# Designing a minibinder against a DUF4873 protein

The target is a DUF4873 domain-containing protein from Actinomycetes, or one domain of it. The site spans several strands and nearby loops, combining hydrophobic side chains with a pair of arginines.

Target sequence: MSDHEPAHDHDDDAGGYTGPATITVGGRRPVEANVQLIGHFDPIAGRYQWQGRIRGLKAVSDPADPPVAEGTEVRISTPHGAGEGTLSAEDAFGGHVVRGVSAPPFAQLPDDVDR

The starting design, a helical minibinder of 68 residues: SDKEKLSEVYEFIYNVYPKLFFLRDGIEDAIESGKPLEEIAETAAEVLRKIIKEALRSYEELEYRLSQ

Here is the predicted structure of the unmutated complex.
Amino acid sequence: MSDHEPAHDHDDDAGGYTGPATITVGGRRPVEANVQLIGHFDPIAGRYQWQGRIRGLKAVSDPADPPVAEGTEVRISTPHGAGEGTLSAEDAFGGHVVRGVSAPPFAQLPDDVDR
Amino acid sequence: SDKEKLSEVYEFIYNVYPKLFFLRDGIEDAIESGKPLEEIAETAAEVLRKIIKEALRSYEELEYRLSQ
């Protein structure tokens, strides 16, 4: 019981993750940053969609790396899975928004879970 | 069709809602980083204004398409 409280902190809304993640921007070295991810099932498309925000990516990145450009590919790994998306340029509060293009990098039940 | 119109409303909702969620995260991040509250409030108001303006433009386009 004592080890469960910090793993991730999201409310009873389905389809989300808040906490640490491994962020790989394009071909750069992976870094660690906190993310807030949200998702929803789109009943019309029949697919789970997700988005998120990465805090402090610039601060943990190599200073020699160029600023992240709008549309740059990213991979995000959490304790619950991995996913791919595209990043925004730095927003007004110094973070980067992610639009997911894969299955979400957090707990849901894709087909491979039941195998 | 009604399904296509519903799909467009759904897409509008999920274009707008995440922007508000991420604005909230940015505000919380800035507070936790110890930035002055007056600066956070000014920046947040500017971002919110942009979100609202974009949402209104998008809603007008949606309303036109739904009326066809």

All structures here are predicted, and the outcomes drawn from them are computed, not measured. Each mutant is built on the best design so far and compared with it. Substitutions carry forward only where stated. Residues belong to the binder unless marked as the target's.

## The strands and the arginine pair

Problem: Phe21 rests on target Gln36 and Ile38, and Ala44 grazes target Phe93. Is tyrosine in place of Phe21, with arginine in place of Ala44, deleterious to predicted binding?

Solution: Yes, severely. The model cannot place the binder reliably, so contacts offer no explanation.

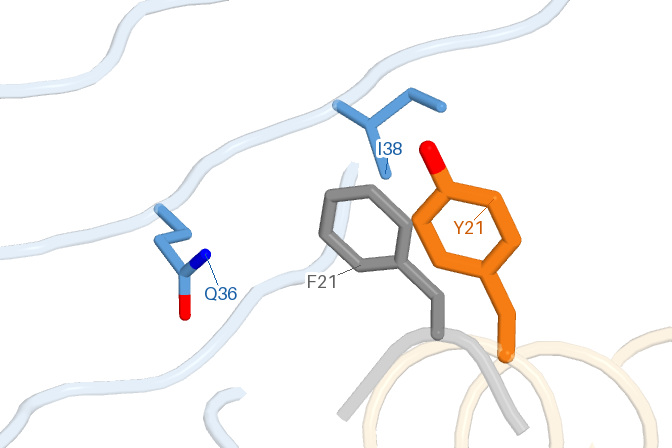
Tyrosine in place of Phe21 beside target Gln36 and Ile38, with the old side chain gray, the new one orange and target residues blue. Each close-up shows one of several predicted models, with close polar atoms joined by dashes; some don't hold up in repeat predictions, and the text doesn't count them.

Problem: Tyr14 touches target His40 and makes a backbone hydrogen bond to target Gln51, while Thr43 meets target Phe93. Does serine in place of Tyr14, with asparagine in place of Thr43, disrupt association?

Solution: Yes, modelled association is disrupted. Ser14 hardly reaches its partners. Asn43 still meets target Phe93, but Ile27 and Ala30 no longer do. Thinner packing in either area may be responsible.

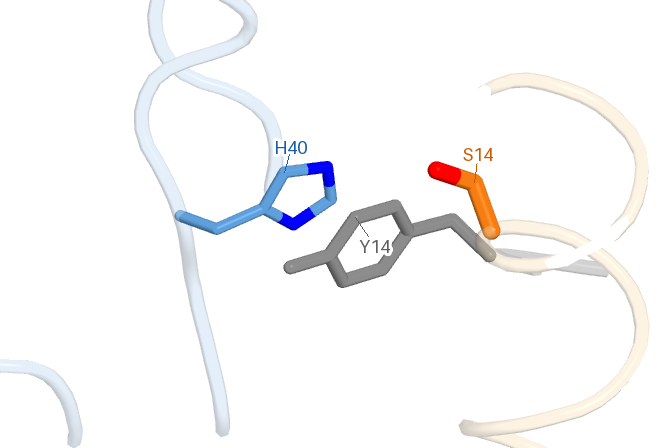
Serine in place of Tyr14, beside target His40.

Problem: Asp25 hydrogen-bonds to target Gln36 and forms salt bridges with target Arg53 and Arg55; Lys35 has no steady contact. With asparagine in place of Asp25 and isoleucine in place of Lys35, is the binder stronger or weaker?

Solution: Much weaker, by prediction. Asn25 keeps the hydrogen bond but neither salt bridge, and Ile35 stays off the target. Lost charge is the likely cause.

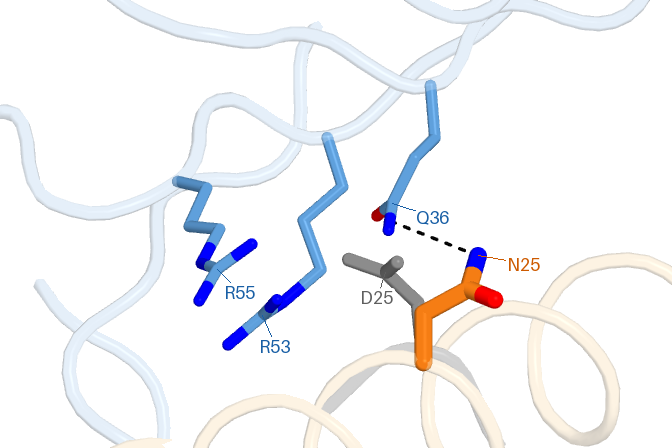
Asparagine in place of Asp25, with target Gln36, Arg53 and Arg55.

Problem: Tyr14 contacts target His40 and Gln51, Glu28 brushes target Gln36 and Arg55, and Asp29 pairs with target Arg53 while touching target Arg55. What is the verdict on isoleucine in place of Tyr14, serine in place of Glu28 and histidine in place of Asp29: tighter, looser or the same?

Solution: Looser, in the model. Ile14 retains only target His40, Ser28 makes little contact, and His29 lacks the salt bridge, a plausible contributor.

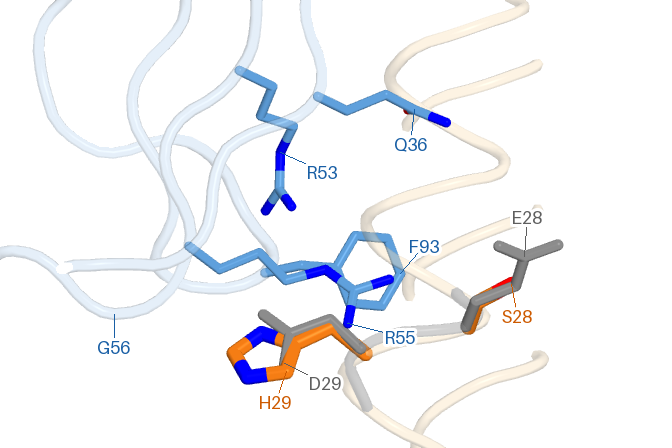
Histidine in place of Asp29 and serine in place of Glu28, near target Gln36, Arg53 and Arg55.

Problem: Phe22 nestles among target Ile38, Gln51, Gly52, Arg53 and Val97, and Asp29 pairs with that arginine. Does tyrosine in place of Phe22, with asparagine in place of Asp29, strengthen, weaken or preserve binding?

Solution: It weakens it greatly, by this prediction. Tyr22 hydrogen-bonds to target Gln51 and the backbone of target Gly52 but leaves target Ile38, and Asn29 forms no salt bridge. The new bonds apparently cannot repay the losses.

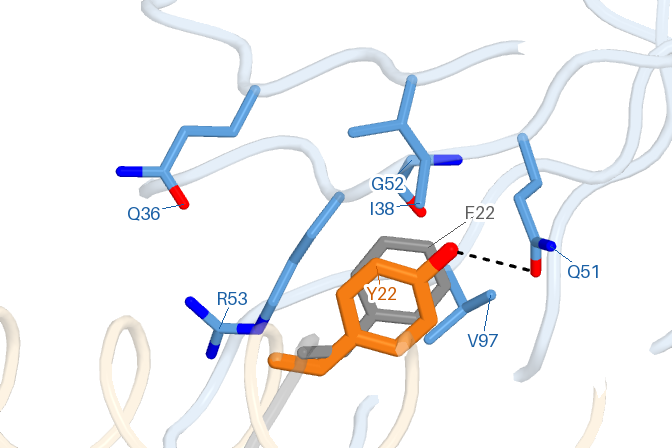
Tyrosine in place of Phe22, among target Ile38, Gln51, Gly52 and Val97.

Problem: Pro18 lies against target Ile38 and Gln51, and Asp25 engages target Gln36 and both arginines. Is predicted binding worse or better with valine in place of Pro18 and glutamine in place of Asp25?

Solution: Worse. Gln25 keeps only target Gln36, and positions 17, 18 and 22 lose target Ile38. Lost charge and packing probably outweigh new hydrogen bonds from Tyr14.

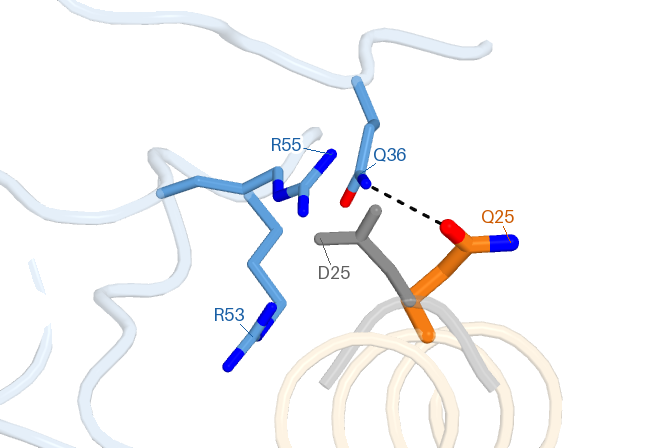
Glutamine in place of Asp25, with target Gln36, Arg53 and Arg55.

Problem: Phe22 sits on the strands, Glu32 pairs with target Arg55, and Ile40 skims target Phe93. Are arginines in place of Phe22 and Glu32, with leucine in place of Ile40, deleterious?

Solution: Yes, the predicted harm is large, and no dependable complex emerges. Positive charges near the target's arginines may be repelled.

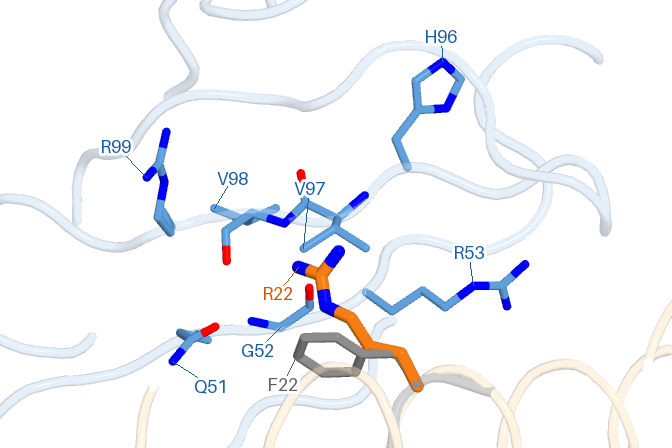
Arginine in place of Phe22, overlaid on the earlier design's pose, near target Gln51, Arg53 and Val97.

## The flanking loops and the strands between them

Problem: Lys3 grazes target Ile44, and Leu23 leans on target Phe93. Does glutamate in place of Lys3, with phenylalanine in place of Leu23, disrupt association?

Solution: No, computed association is essentially unaffected. Both new residues pack against the same partners. Thr43 and Val47 gain loop contacts while Ala30 loses its own, suggesting an even trade.

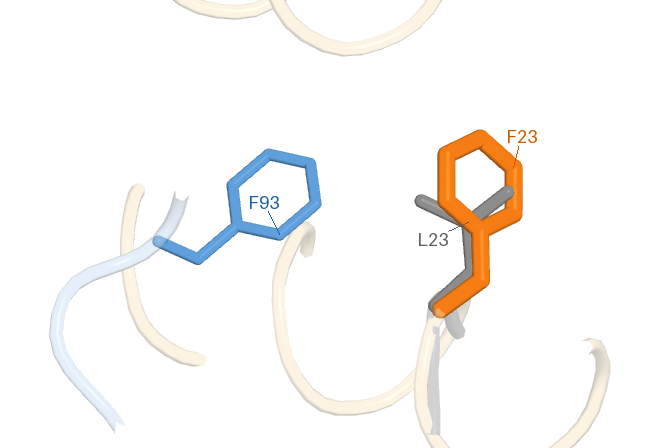
Phenylalanine in place of Leu23, beside target Phe93.

Problem: Phe22 covers the strands around target Gly52, and Asp29 pairs with target Arg53. Does leucine in place of Phe22, with threonine in place of Asp29, make a stronger binder or a weaker one?

Solution: A far weaker one is predicted, with uncertain placement. Losing the broad ring, the charge or both could explain it.

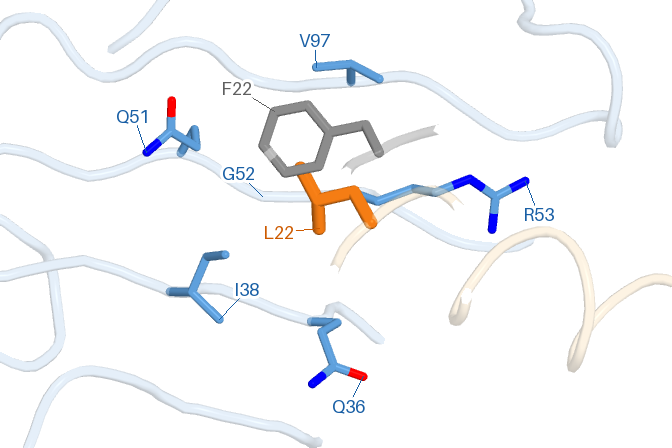
Leucine in place of Phe22, among target Ile38, Gln51, Arg53 and Val97.

Problem: Phe22 and Asp25 both touch target Arg53, among other partners. With arginine in place of Phe22 and tyrosine in place of Asp25, is modelled binding tighter, looser or the same?

Solution: Much looser, with no trustworthy pose. Adding a base and removing an acid probably suits this positive patch poorly.

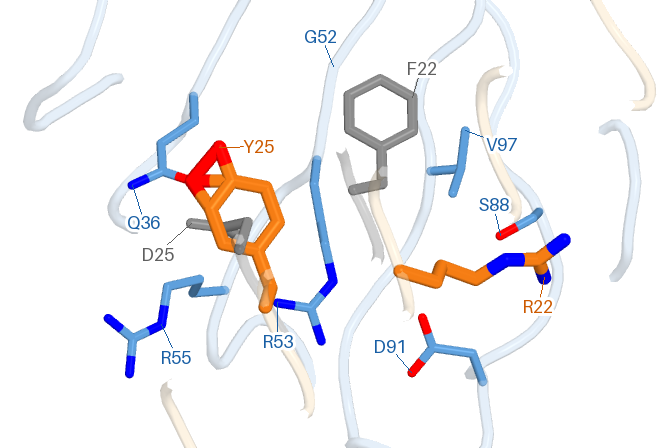
Arginine in place of Phe22 and tyrosine in place of Asp25, near target Arg53, Arg55 and Val97.

Problem: Tyr10 lies on target Asp42 and Pro43, while Ile40 and Ala44 skim target Phe93. Do glutamate in place of Tyr10, leucine in place of Ile40 and methionine in place of Ala44 strengthen, weaken or preserve binding?

Solution: They are expected to weaken it. Glu10 trades ring packing for a negative charge beside target Asp42. This likely outweighs the new contacts of Leu40 and Val47 with target Phe93.

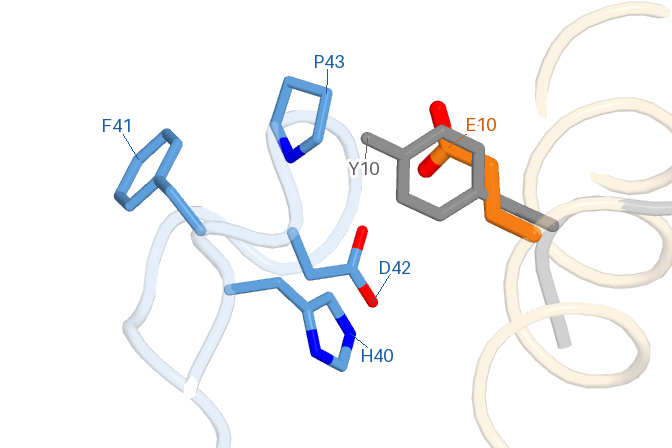
Glutamate in place of Tyr10, near target Asp42 and Pro43.

Problem: Phe22 reaches target Ile38 and its neighbors, and Asp29 pairs with target Arg53. Is predicted binding worse or better with tyrosine in place of Phe22 and serine in place of Asp29?

Solution: Worse. Tyr22 again swaps target Ile38 for hydrogen bonds, and Ser29 has no salt bridge. Both Tyr22 mutants remove this acid, so tyrosine's own effect remains unknown.

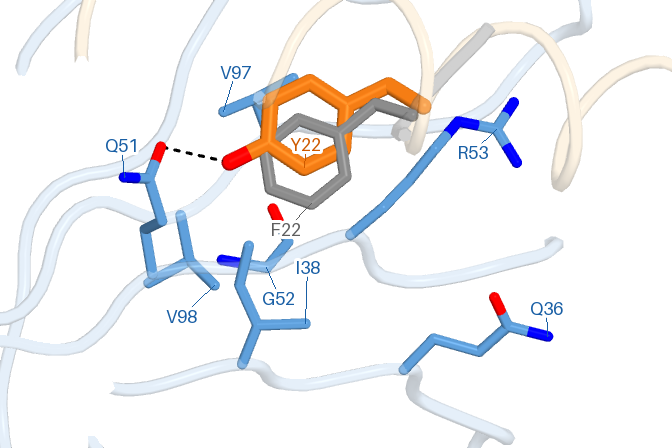
Tyrosine in place of Phe22, with target Ile38, Gln51 and Gly52.

Problem: Phe21 touches target Gln36 and Ile38, Asp29 the arginine pair, and Thr43 target Phe93. Are tyrosine in place of Phe21, lysine in place of Asp29 and tryptophan in place of Thr43 deleterious?

Solution: Yes, strongly so in the prediction, which finds no convincing arrangement. Charge reversal, added bulk or the new hydroxyl could each contribute.

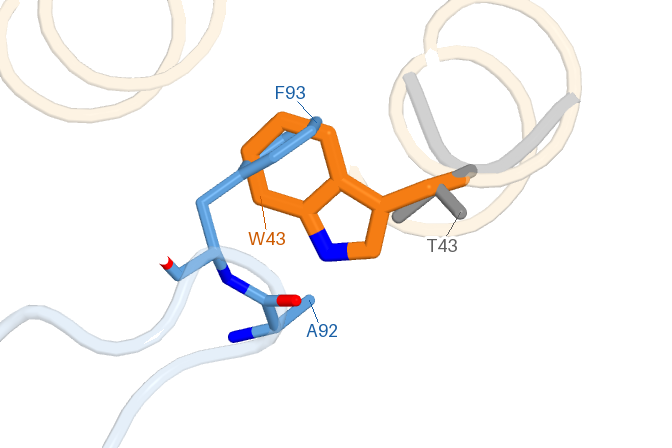
Tryptophan in place of Thr43, overlaid on the earlier design's pose, beside target Ala92 and Phe93.

Problem: Tyr10 contacts target Asp42 and Pro43, Tyr14 target His40 and Gln51, and Pro18 target Ile38 and Gln51. Do phenylalanine in place of Tyr10, isoleucine in place of Tyr14 and asparagine in place of Pro18 disrupt association?

Solution: No, predicted association is promoted, and all three carry forward. Phe10 adds target His40, which Ile14 also touches, and Asn18 meets target Gln51. Removing proline may steady the helix, but no substitution is tested alone, and Ile14 also appears in an earlier unfavorable mutant.

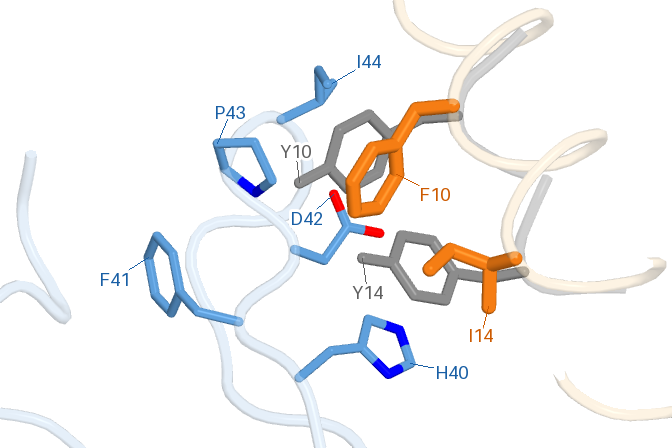
Phenylalanine in place of Tyr10 and isoleucine in place of Tyr14, near target His40, Asp42 and Pro43.

## The arginine pair and the rim

Problem: Leu23 and Ile27 rest on target Phe93, and Asp25 bridges both target arginines. With glutamate in place of Leu23, serine in place of Asp25 and leucine in place of Ile27, is the binder stronger or weaker than the best design so far?

Solution: Far weaker, as modelled. Ser25 makes hydrogen bonds instead of salt bridges, and Glu23 and Leu27 scarcely reach target Phe93. Both losses plausibly matter.

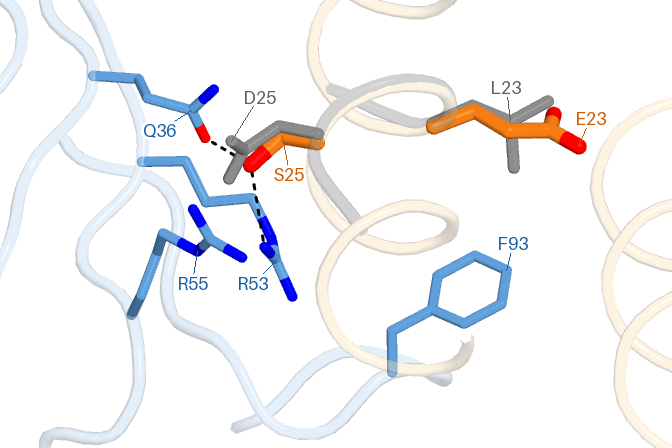
Serine in place of Asp25 and glutamate in place of Leu23, near target Arg53, Arg55 and Phe93.

Problem: Phe21 covers target Gln36 and Ile38, and Asp29 contacts target Arg53 and Arg55. What is the verdict on isoleucine in place of Phe21 with glutamate in place of Asp29: tighter, looser or the same?

Solution: Tighter, by prediction, and both carry forward. Ile21 keeps target Ile38, and Phe22 regains it. Glu29 retains the salt bridge and hydrogen-bonds to the backbone of target Gly56, probably through its longer reach. Either substitution could account for the gain.

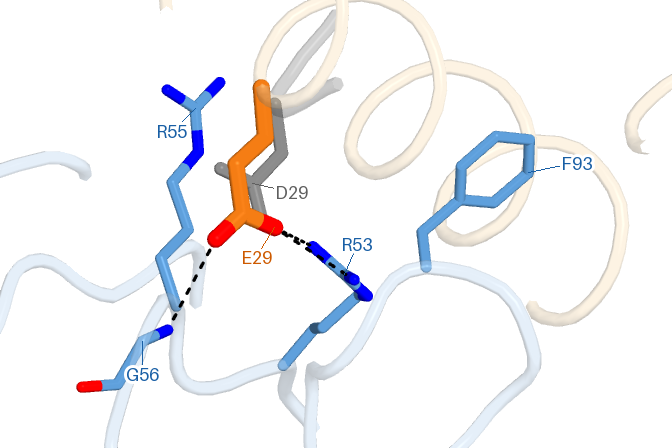
Glutamate in place of Asp29, with target Arg53, Arg55 and Gly56.

Problem: Glu11 has no lasting contact, and Ile40 grazes target Phe93. Does aspartate in place of Glu11, with valine in place of Ile40, strengthen, weaken or preserve binding?

Solution: It roughly preserves it, by this computed estimate. Asp11 approaches the like-charged target Asp42, perhaps offset by Phe10 reaching target Ile44. Val40 stays peripheral.

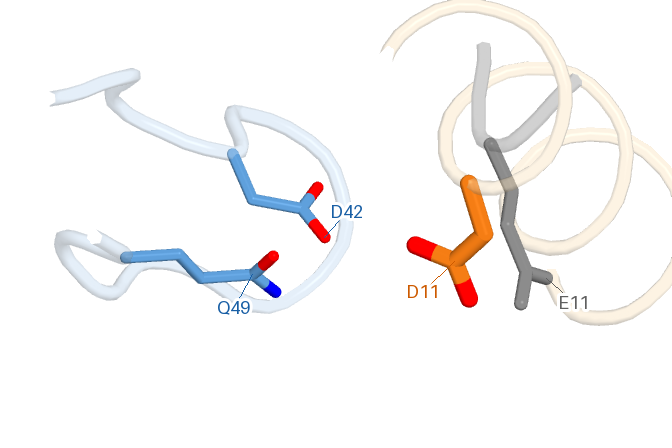
Aspartate in place of Glu11, near target Asp42 and Gln49.

Problem: Ser7 touches target Ile44, and Glu28 now forms a salt bridge with target Arg55. Is expected binding worse or better with lysine in place of Ser7 and alanine in place of Glu28?

Solution: Worse. Lys7 keeps its partner, but Ala28 only brushes the arginine, making the lost bridge the likelier cause.

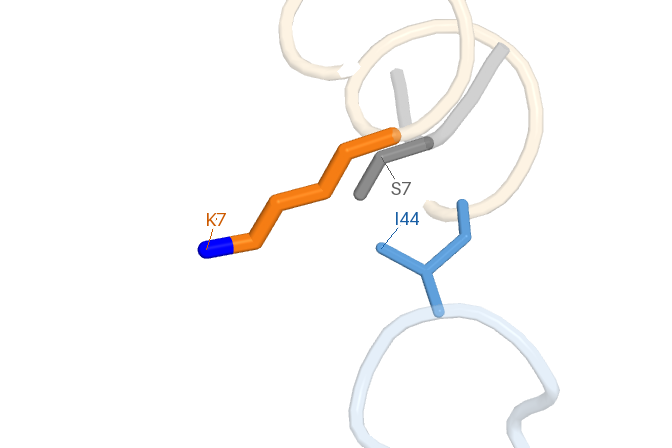
Lysine in place of Ser7, beside target Ile44.

Problem: Glu29 engages target Arg53, Arg55 and Gly56; Thr43 meets target Phe93, which Ile40 skims. Are glutamine in place of Glu29, leucine in place of Ile40 and glutamate in place of Thr43 deleterious?

Solution: Yes, predicted binding falls sharply, and the pose is unresolved. Neutralizing position 29 or putting a charge against the target's aromatic ring may be responsible.

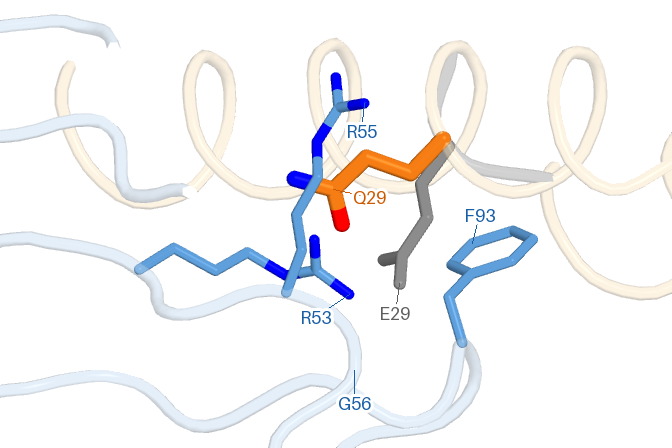
Glutamine in place of Glu29, overlaid on the earlier design's pose, near target Arg53, Arg55 and Gly56.

## The whole interface

The best design overall has phenylalanine in place of Tyr10, isoleucine in place of Tyr14, asparagine in place of Pro18, isoleucine in place of Phe21 and glutamate in place of Asp29. It is predicted to bind better than the start, with a confidently modelled interface.

Final sequence: SDKEKLSEVFEFIINVYNKLIFLRDGIEEAIESGKPLEEIAETAAEVLRKIIKEALRSYEELEYRLSQ

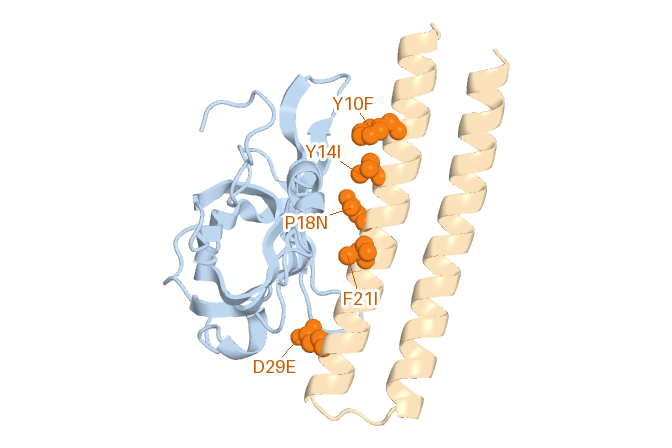
The final complex, with the target pale blue, the binder pale orange and side chains that differ from the start as orange spheres.

The predictions favor a first helix that combines hydrophobic packing with a run of acids. Phe22 sits centrally on the strands, and Ile21 covers target Ile38. Phe10 lies on target Asp42 and Pro43, Ile14 and Tyr17 meet target His40, and Asn18 hydrogen-bonds to target His40 and Gln51. Asp25, Glu28, Glu29 and Glu32 face the target's arginine pair, while uncharged Leu23, Ile27, Ala30 and Thr43 surround target Phe93.

Because substitutions come in groups, individual roles are inferred. Still, every mutant that replaces Phe22 or removes the negative charge at position 25 or 29 fares worse, even when it gains hydrogen bonds. The predictions also argue against removing the other acids facing target Arg55, putting an acid at position 10, and placing charges against target Phe93.